# Side-chain replacements in a minibinder against a Vibrio acyl-CoA thioesterase

Target, acyl-CoA thioesterase from Vibrio: MELLQDYPIITEIPVAWGEMDALNHVNNVVYFRYFETARLDYFAGLELMEEMATTGIGPVLSETQCRYKLPVTYPDTLLVGSRVTAIEEDRFTMEYQIVSKKLGKVTTVGEATVVMFDFKKQQKARVPERLRNAISATESNT

Starting minibinder: SNMSYKEETLRNISDFLRDQGWSWSDVEFIVETPDGEEVRAENREELEEVLDEYGEEELSFWIRRKNV

Co-folded model of the target and the binder:
Amino acid sequence: MELLQDYPIITEIPVAWGEMDALNHVNNVVYFRYFETARLDYFAGLELMEEMATTGIGPVLSETQCRYKLPVTYPDTLLVGSRVTAIEEDRFTMEYQIVSKKLGKVTTVGEATVVMFDFKKQQKARVPERLRNAISATESNT
Amino acid sequence: SNMSYKEETLRNISDFLRDQGWSWSDVEFIVETPDGEEVRAENREELEEVLDEYGEEELSFWIRRKNV
């Protein structure tokens, strides 16, 4: 899809009726859950959670943001693009873009900051070189 | 449902925080108002005041952990 051509990972999410609120569209907080689903889909391609199970070093969310362009209403199916736009020593930044299949338009954009954390030592950790390379390879496939 | 936009928003935030393993005390909010200003809400009560002021407007906001 051209609206998501810069996003290497695209996650398909059907809108649930219960996600609608009193304003008759998807509640604004629900979009953070859509970003989370897309983030985990991105991570699956990196085998990040498997690496965390072995090393004790894994991702923690430190910040997430959502900006709304158009409301989403049930029924709909969302295409959530996710990408990494910056990698630093101990963290990386993800961006999201949501396209509504019903509207054929971008409805929502978002961000998340993911910090690598050593759960055994209870402190921040460096982004492992394997993970940095895997992210770079994923982003090269767009 | 008879649940207001504010009540549904707060419930959705509570559910999101619980799924992350966070409490309301672990986070702060930055809300972009319809006027284009950013307002910081450091706890649930301050966020409730922002939601009261702007009523049924869909607000863009950040959720940020205080200690990460």
């Amino acid at each position: 899809m051209e609206l998501l051509q810069d996003y290497p990972i695209i996650t398909e999410i059907p809108v649930a009726w219960g996600e609608m609120d009193a304003l008759n569209h998807v509640n604004n907080v629900v979009y953070f859950r859509y970003f989370e689903t897309a983030r985990l889909d991105y991570f699956a391609g990196l085998e990040l959670m498997e690496e965390m199970a072995t090393t004790g070093i894994g991702p923690v969310l430190s910040e997430t943001q959502c900006r709304y362009k158009l409301p989403v209403t049930y029924p709909d199916t969302l295409l959530v693009g996710s990408r990494v736009t910056a990698i630093e020593e101990d963290r990386f930044t993800m961006e999201y873009q949501i396209v509504s299949k019903k509207l054929g338009k971008v409805t929502t954009v978002g961000e998340a900051t993911v910090v690598m954390f050593d759960f055994k030592k209870q402190q921040k950790a460096r982004v492992p070189e394997r993970l940095r390379n895997a992210i770079s390879a994923t982003e090269s496939n767009t | 449902s008879n649940m207001s936009y504010k009540e549904e928003t707060l419930r959705n935030i509570s559910d999101f925080l619980r799924d992350q393993g966070w409490s309301w005390s672990d986070v702060e909010f930055i809300v972009e108002t319809p006027d284009g200003e950013e307002v910081r809400a450091e706890n649930r009560e301050e966020l409730e005041e922002v939601l009261d002021e702007y009523g049924e407007e869909e607000l863009s906001f950040w959720i940020r952990r205080k200690n990460v």

All structures and outcomes here were computed, so each verdict reflects a predicted interface rather than a laboratory measurement.

## Q20W

The binder's Q20, in the first helix, hydrogen-bonded to target E36. With tryptophan there, predicted affinity fell. W20 kept the bond and packed against E36, but binder D19 now lay near that same acidic residue, and repulsion may have outweighed the added packing. The starting design remained the template, meaning the best design so far, on which the next candidate was built.

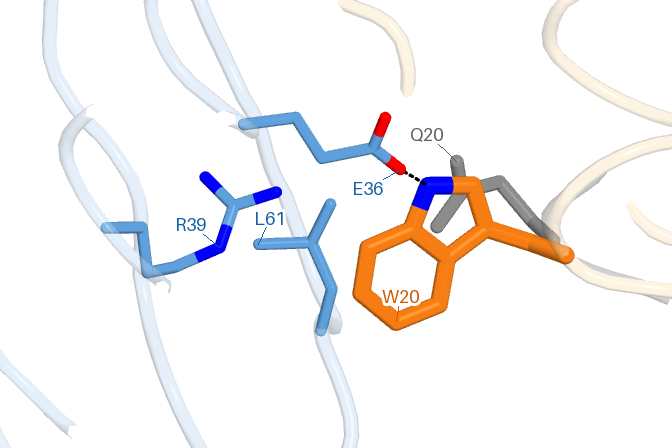
Q20W near target E36, R39 and L61, with the old side chain gray, the new one orange and target residues blue. These views use one predicted model apiece and draw its polar contacts as dashes; the text goes by what most predictions agree on, which may be fewer bonds.

## I13P

In the same helix, binder I13 rested against target V29. Proline decreased predicted affinity sharply, and the candidate could not be placed reliably on the target. Proline lacks the backbone NH that a helix needs, so it probably disrupted this segment.

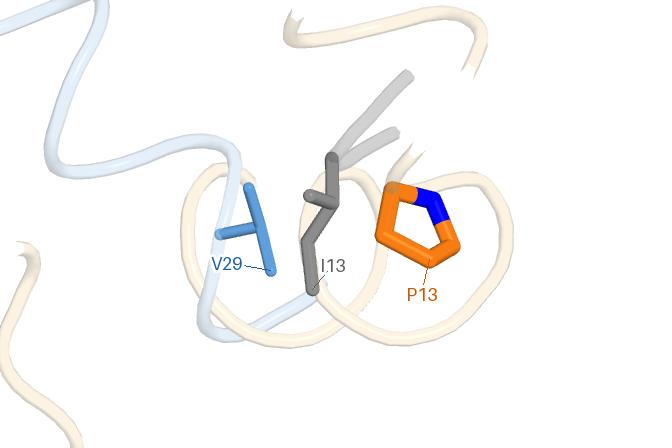
I13P laid onto the earlier design's pose, beside target V29.

## Y5W

Near the start of that helix, binder Y5 touched target D21 and L23 and hydrogen-bonded to N28. Tryptophan left predicted affinity essentially unchanged. W5 still met L23 and bonded to D21 instead of N28, apparently an even trade. The template kept its tyrosine.

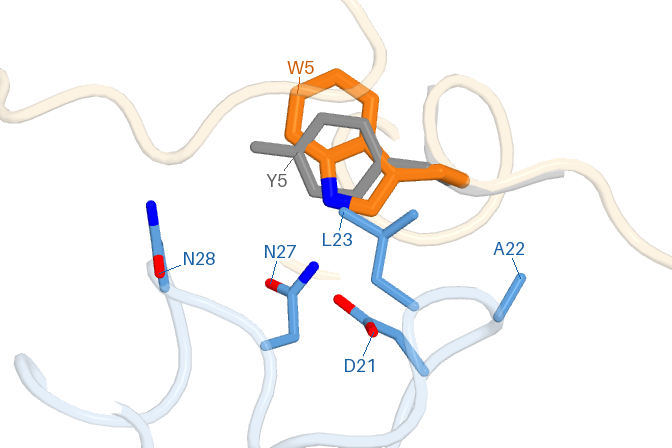
Y5W among target D21, L23 and N28.

## I13F

This candidate put phenylalanine in place of binder I13, the neighbor of target V29. Predicted affinity rose, and it became the template. F13 still leaned on V29, and binder I63 gained packing against target T64, although hydrogen bonds from binder Y5 to target N28 and binder W62 to target Q65 disappeared. The larger ring may have filled the hydrophobic space by V29 more completely.

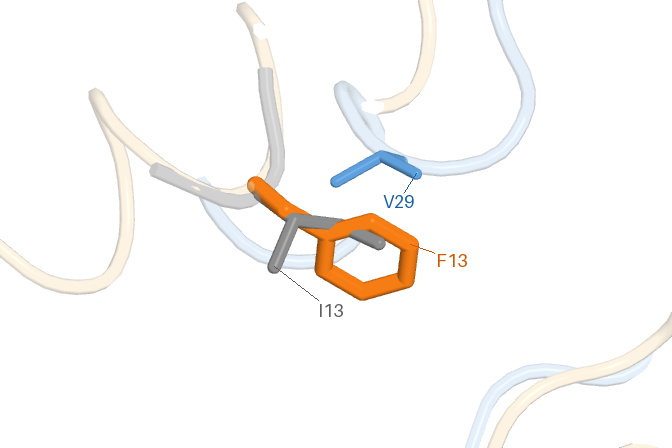
I13F next to target V29.

## E8K

The binder's helical E8 lay against the like-charged target D21 and hydrogen-bonded to the backbone of A22. Reversing its charge made no real difference to predicted affinity. K8 stayed against D21 and bonded to the target backbone at G18 and M20, so the apparent repulsion had probably cost little. E8 was retained.

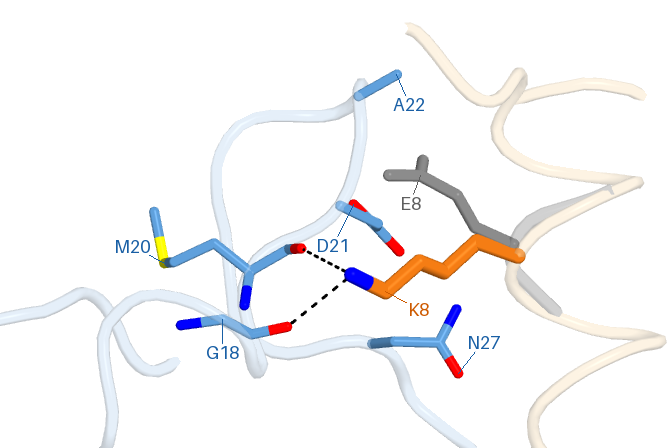
E8K with target G18, M20, D21 and A22.

## T9N

Next along the helix, binder T9 hydrogen-bonded to target N27. Predicted affinity decreased with asparagine, and the replacement was dropped. N9 also bonded to N27, so the contacts do not explain the loss, though threonine's compact, branched shape may simply have fitted better.

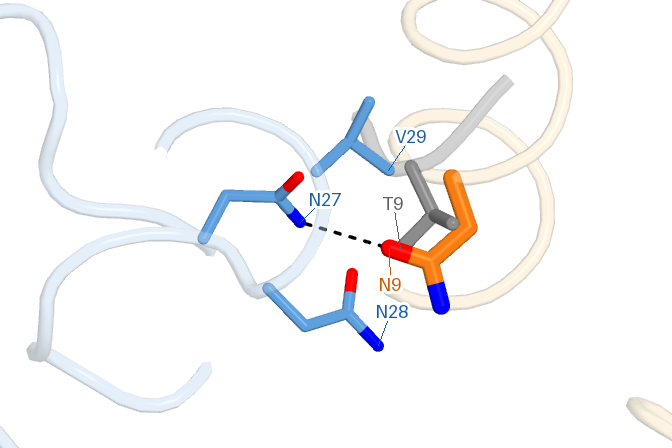
T9N facing target N27, N28 and V29.

## E32M

On the binder's first strand, E32 formed a salt bridge with target R67. The methionine candidate matched the template in predicted affinity and was not adopted. M32 found no lasting partner on the target, suggesting that the bridge had contributed little.

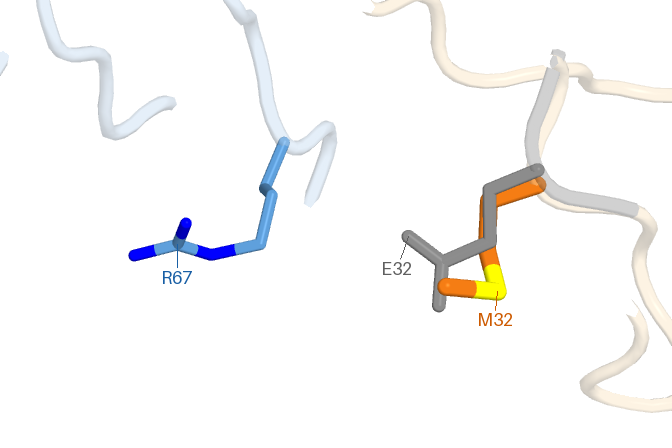
E32M near target R67.

## T9F

Here phenylalanine replaced binder T9, the hydrogen-bond partner of target N27. Predicted affinity fell steeply, and no dependable binding arrangement emerged. The ring could not supply threonine's hydrogen bond and was probably too bulky for a spot where even asparagine had fared worse.

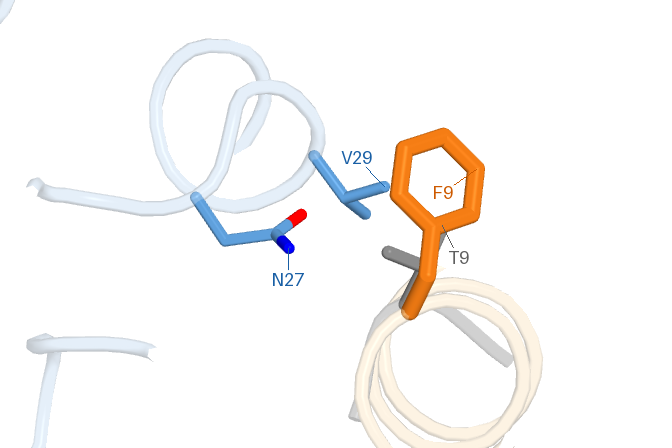
T9F beside target N27 and V29.

## F61I

In the third strand, binder F61 packed against target V29 and F32 while its backbone paired with C66. Isoleucine brought a decrease in predicted affinity. I61 preserved the pairing and the F32 contact but no longer reached V29, so the smaller side chain likely left the hydrophobic patch underfilled. F61 stayed.

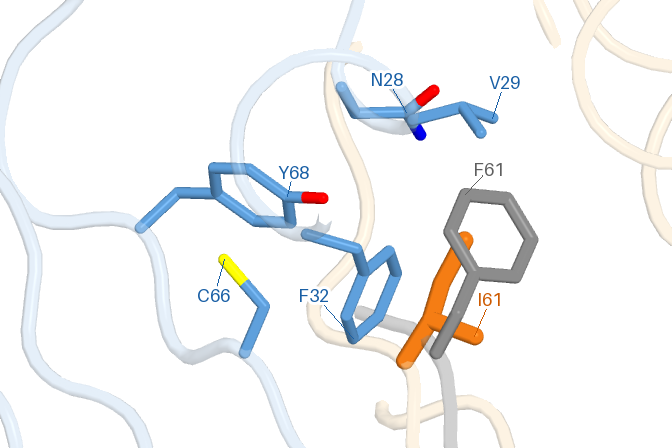
F61I with target V29, F32 and C66.

## D15L

In the template, the binder's helical D15 only grazed target R33. Predicted affinity held steady with leucine, which was not carried forward. L15 was just as marginal a neighbor of R33, presumably too peripheral for its chemistry to count.

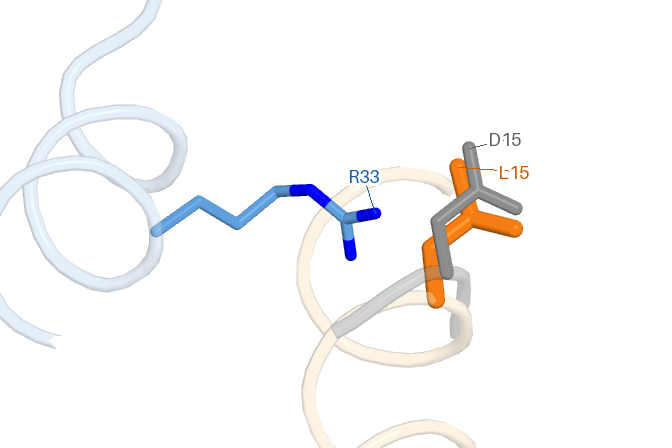
D15L near target R33.

## E32A

Alanine removed most of the binder's E32 side chain, which had paired with target R67. Again, predicted affinity was about the same, and the template stood. Like methionine, A32 made no persistent target contact. Such bridges can be worth little because water competes for both charges.

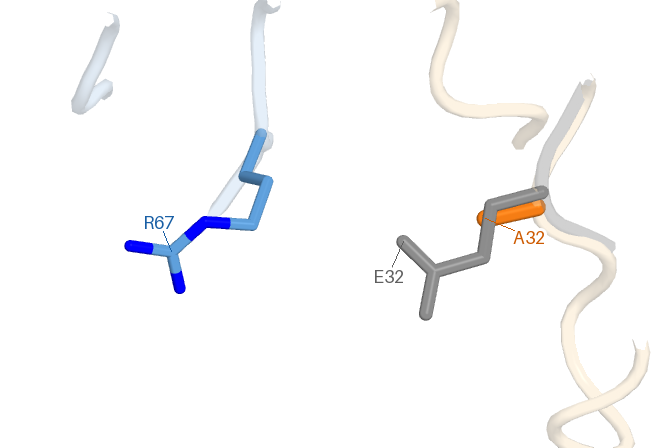
E32A near target R67.

## L59I

Binder L59, in the loop before the third strand, hydrogen-bonded through its backbone to target N28. Predicted affinity fell on changing it to isoleucine, so leucine stayed. I59 lacked that bond and merely brushed target Y68, while binder Y5 lost its packing on target D21 but regained its bond to N28. Branching closer to the backbone may have shifted the loop.

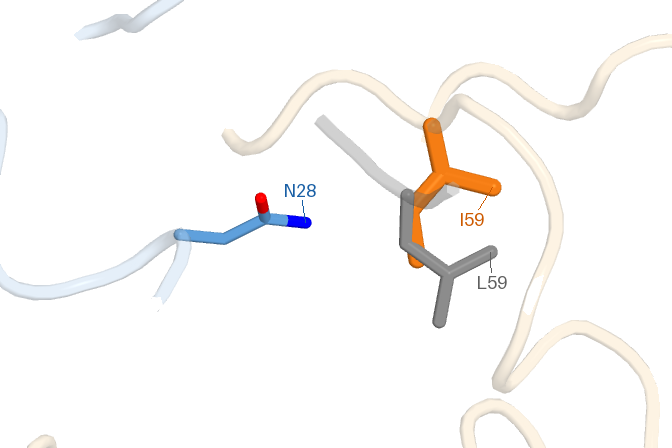
L59I beside target N28.

## E8P

Proline took the place of binder E8, which had contacted target D21 and the backbone of A22. The result was a large decrease in predicted affinity. P8 had no stable target contact, and binder Y5 lost its packing on D21, although binder F13 reached target F32. Since lysine had been tolerated, helix distortion was a likelier cause than loss of the negative charge.

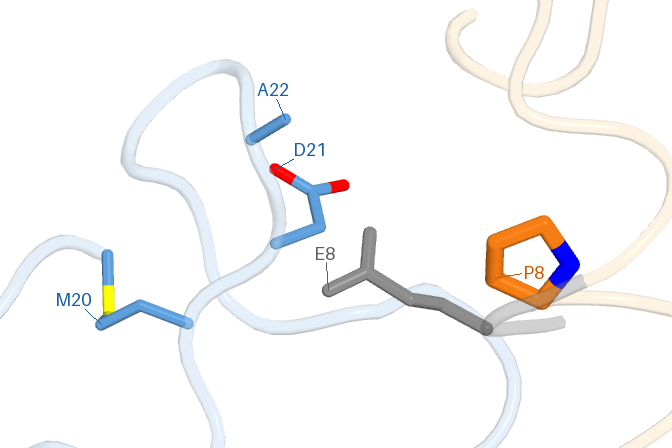
E8P near target M20, D21 and A22.

## S60N

On the third strand, binder S60 sat against target Y68 in the template. Asparagine increased predicted affinity, giving a new template that carried I13F+S60N. N60 packed against target R67 and hydrogen-bonded to the backbone of Y68. Its longer amide side chain probably reached a backbone group that serine could not, reinforcing the strand pairing.

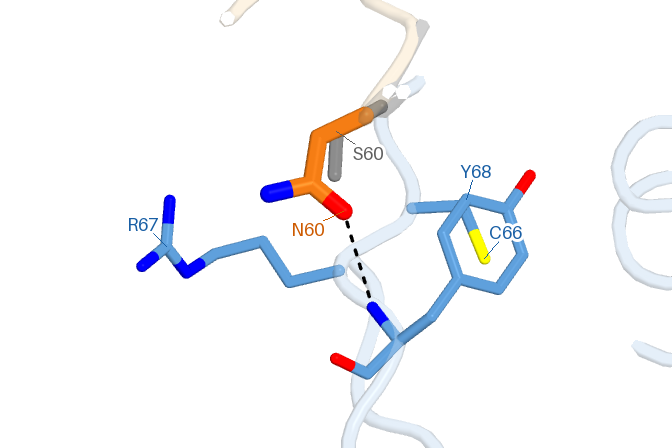
S60N alongside target C66, R67 and Y68.

## T9M

This candidate exchanged binder T9, still bonded to target N27, for methionine. Predicted affinity fell, and threonine was kept. M9 packed against target N28 and V29 but made no bond to N27. Binder E58 also lost a hydrogen bond to target H25, and binder F61 its contact with N28. All the replacements tried here were larger than threonine, which suggests limited room.

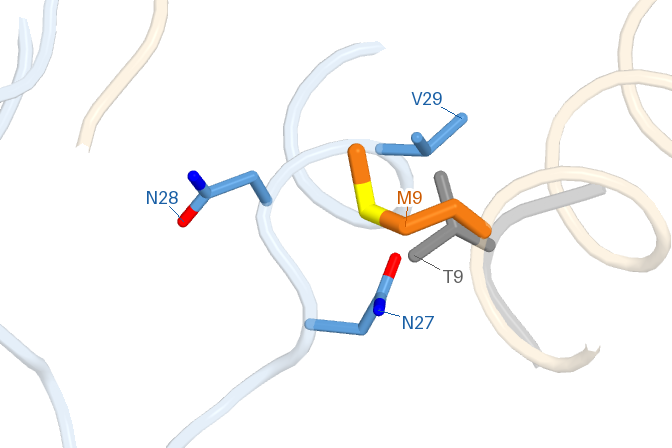
T9M against target N27, N28 and V29.

## W62R

The binder's W62, on the third strand, lay across target E63 and Q65 and hydrogen-bonded to E63. With arginine, predicted affinity rose, and this replacement joined the template. R62 kept the packing and formed a salt bridge with E63, so its long, positive side chain likely suited this acidic spot better.

The helix contacts shifted too, which may have contributed. Binder F13 gained target F32, binder F16 traded target T64 for R33, and binder D19 no longer sat close to target E36, while binder Y5 lost its packing on target D21.

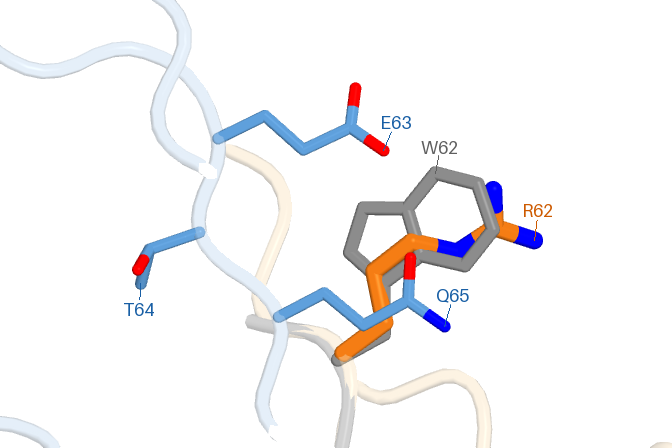
W62R over target E63, T64 and Q65.

## D15R

Arginine replaced binder D15, which had only a glancing contact with target R33. Predicted affinity neither rose nor fell appreciably, and the template was unchanged. R15 hardly engaged R33 either. With acidic, hydrophobic and basic residues all comparable, this position seemed to matter little.

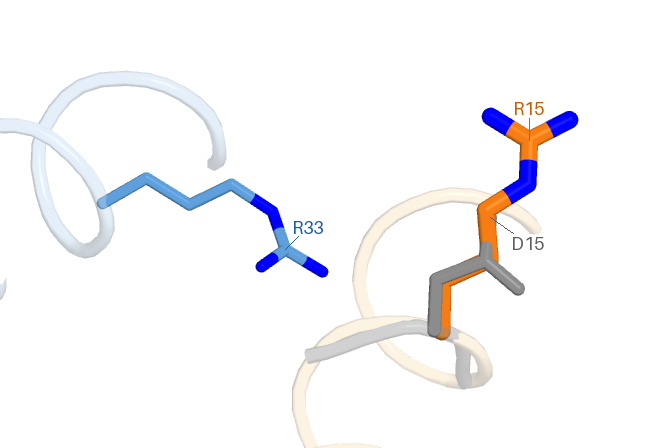
D15R near target R33.

## The resulting design

The best design overall carried I13F+S60N+W62R. Its predicted affinity was far higher than the starting design's, and its interface was modelled with confidence.

Final sequence: SNMSYKEETLRNFSDFLRDQGWSWSDVEFIVETPDGEEVRAENREELEEVLDEYGEEELNFRIRRKNV

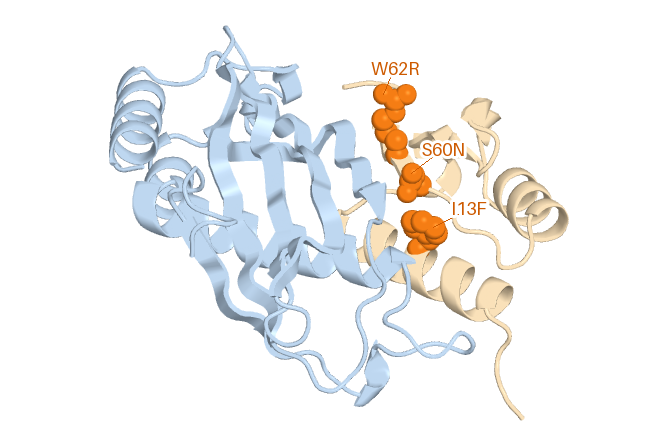
The whole final complex, with the target pale blue, the binder pale orange and the side chains changed by I13F+S60N+W62R as orange spheres.

## What this target wants from a binder

The predictions favored a helix and a strand that together covered the hydrophobic patch at target V29 and F32. Phenylalanine beat isoleucine at both binder positions 13 and 61. Binder F16 and I63 also packed on target F32, though neither was varied.

The binder strand paired through the backbones of residues 61, 63 and 65 with target C66, T64 and S62, respectively. Along it, the predictions favored polar side chains with specific partners: asparagine at 60 for the backbone of target Y68, and arginine at 62 for target E63.

Elsewhere, the preference was for keeping the binder's small T9 by target N27, Q20 by target E36, and L59 in the loop. Binder positions 15 and 32 tolerated every replacement tried, position 5 accepted another aromatic residue, and position 8 accepted either charge. The predictions argued most strongly against proline in the interface helix and a bulky ring at position 9.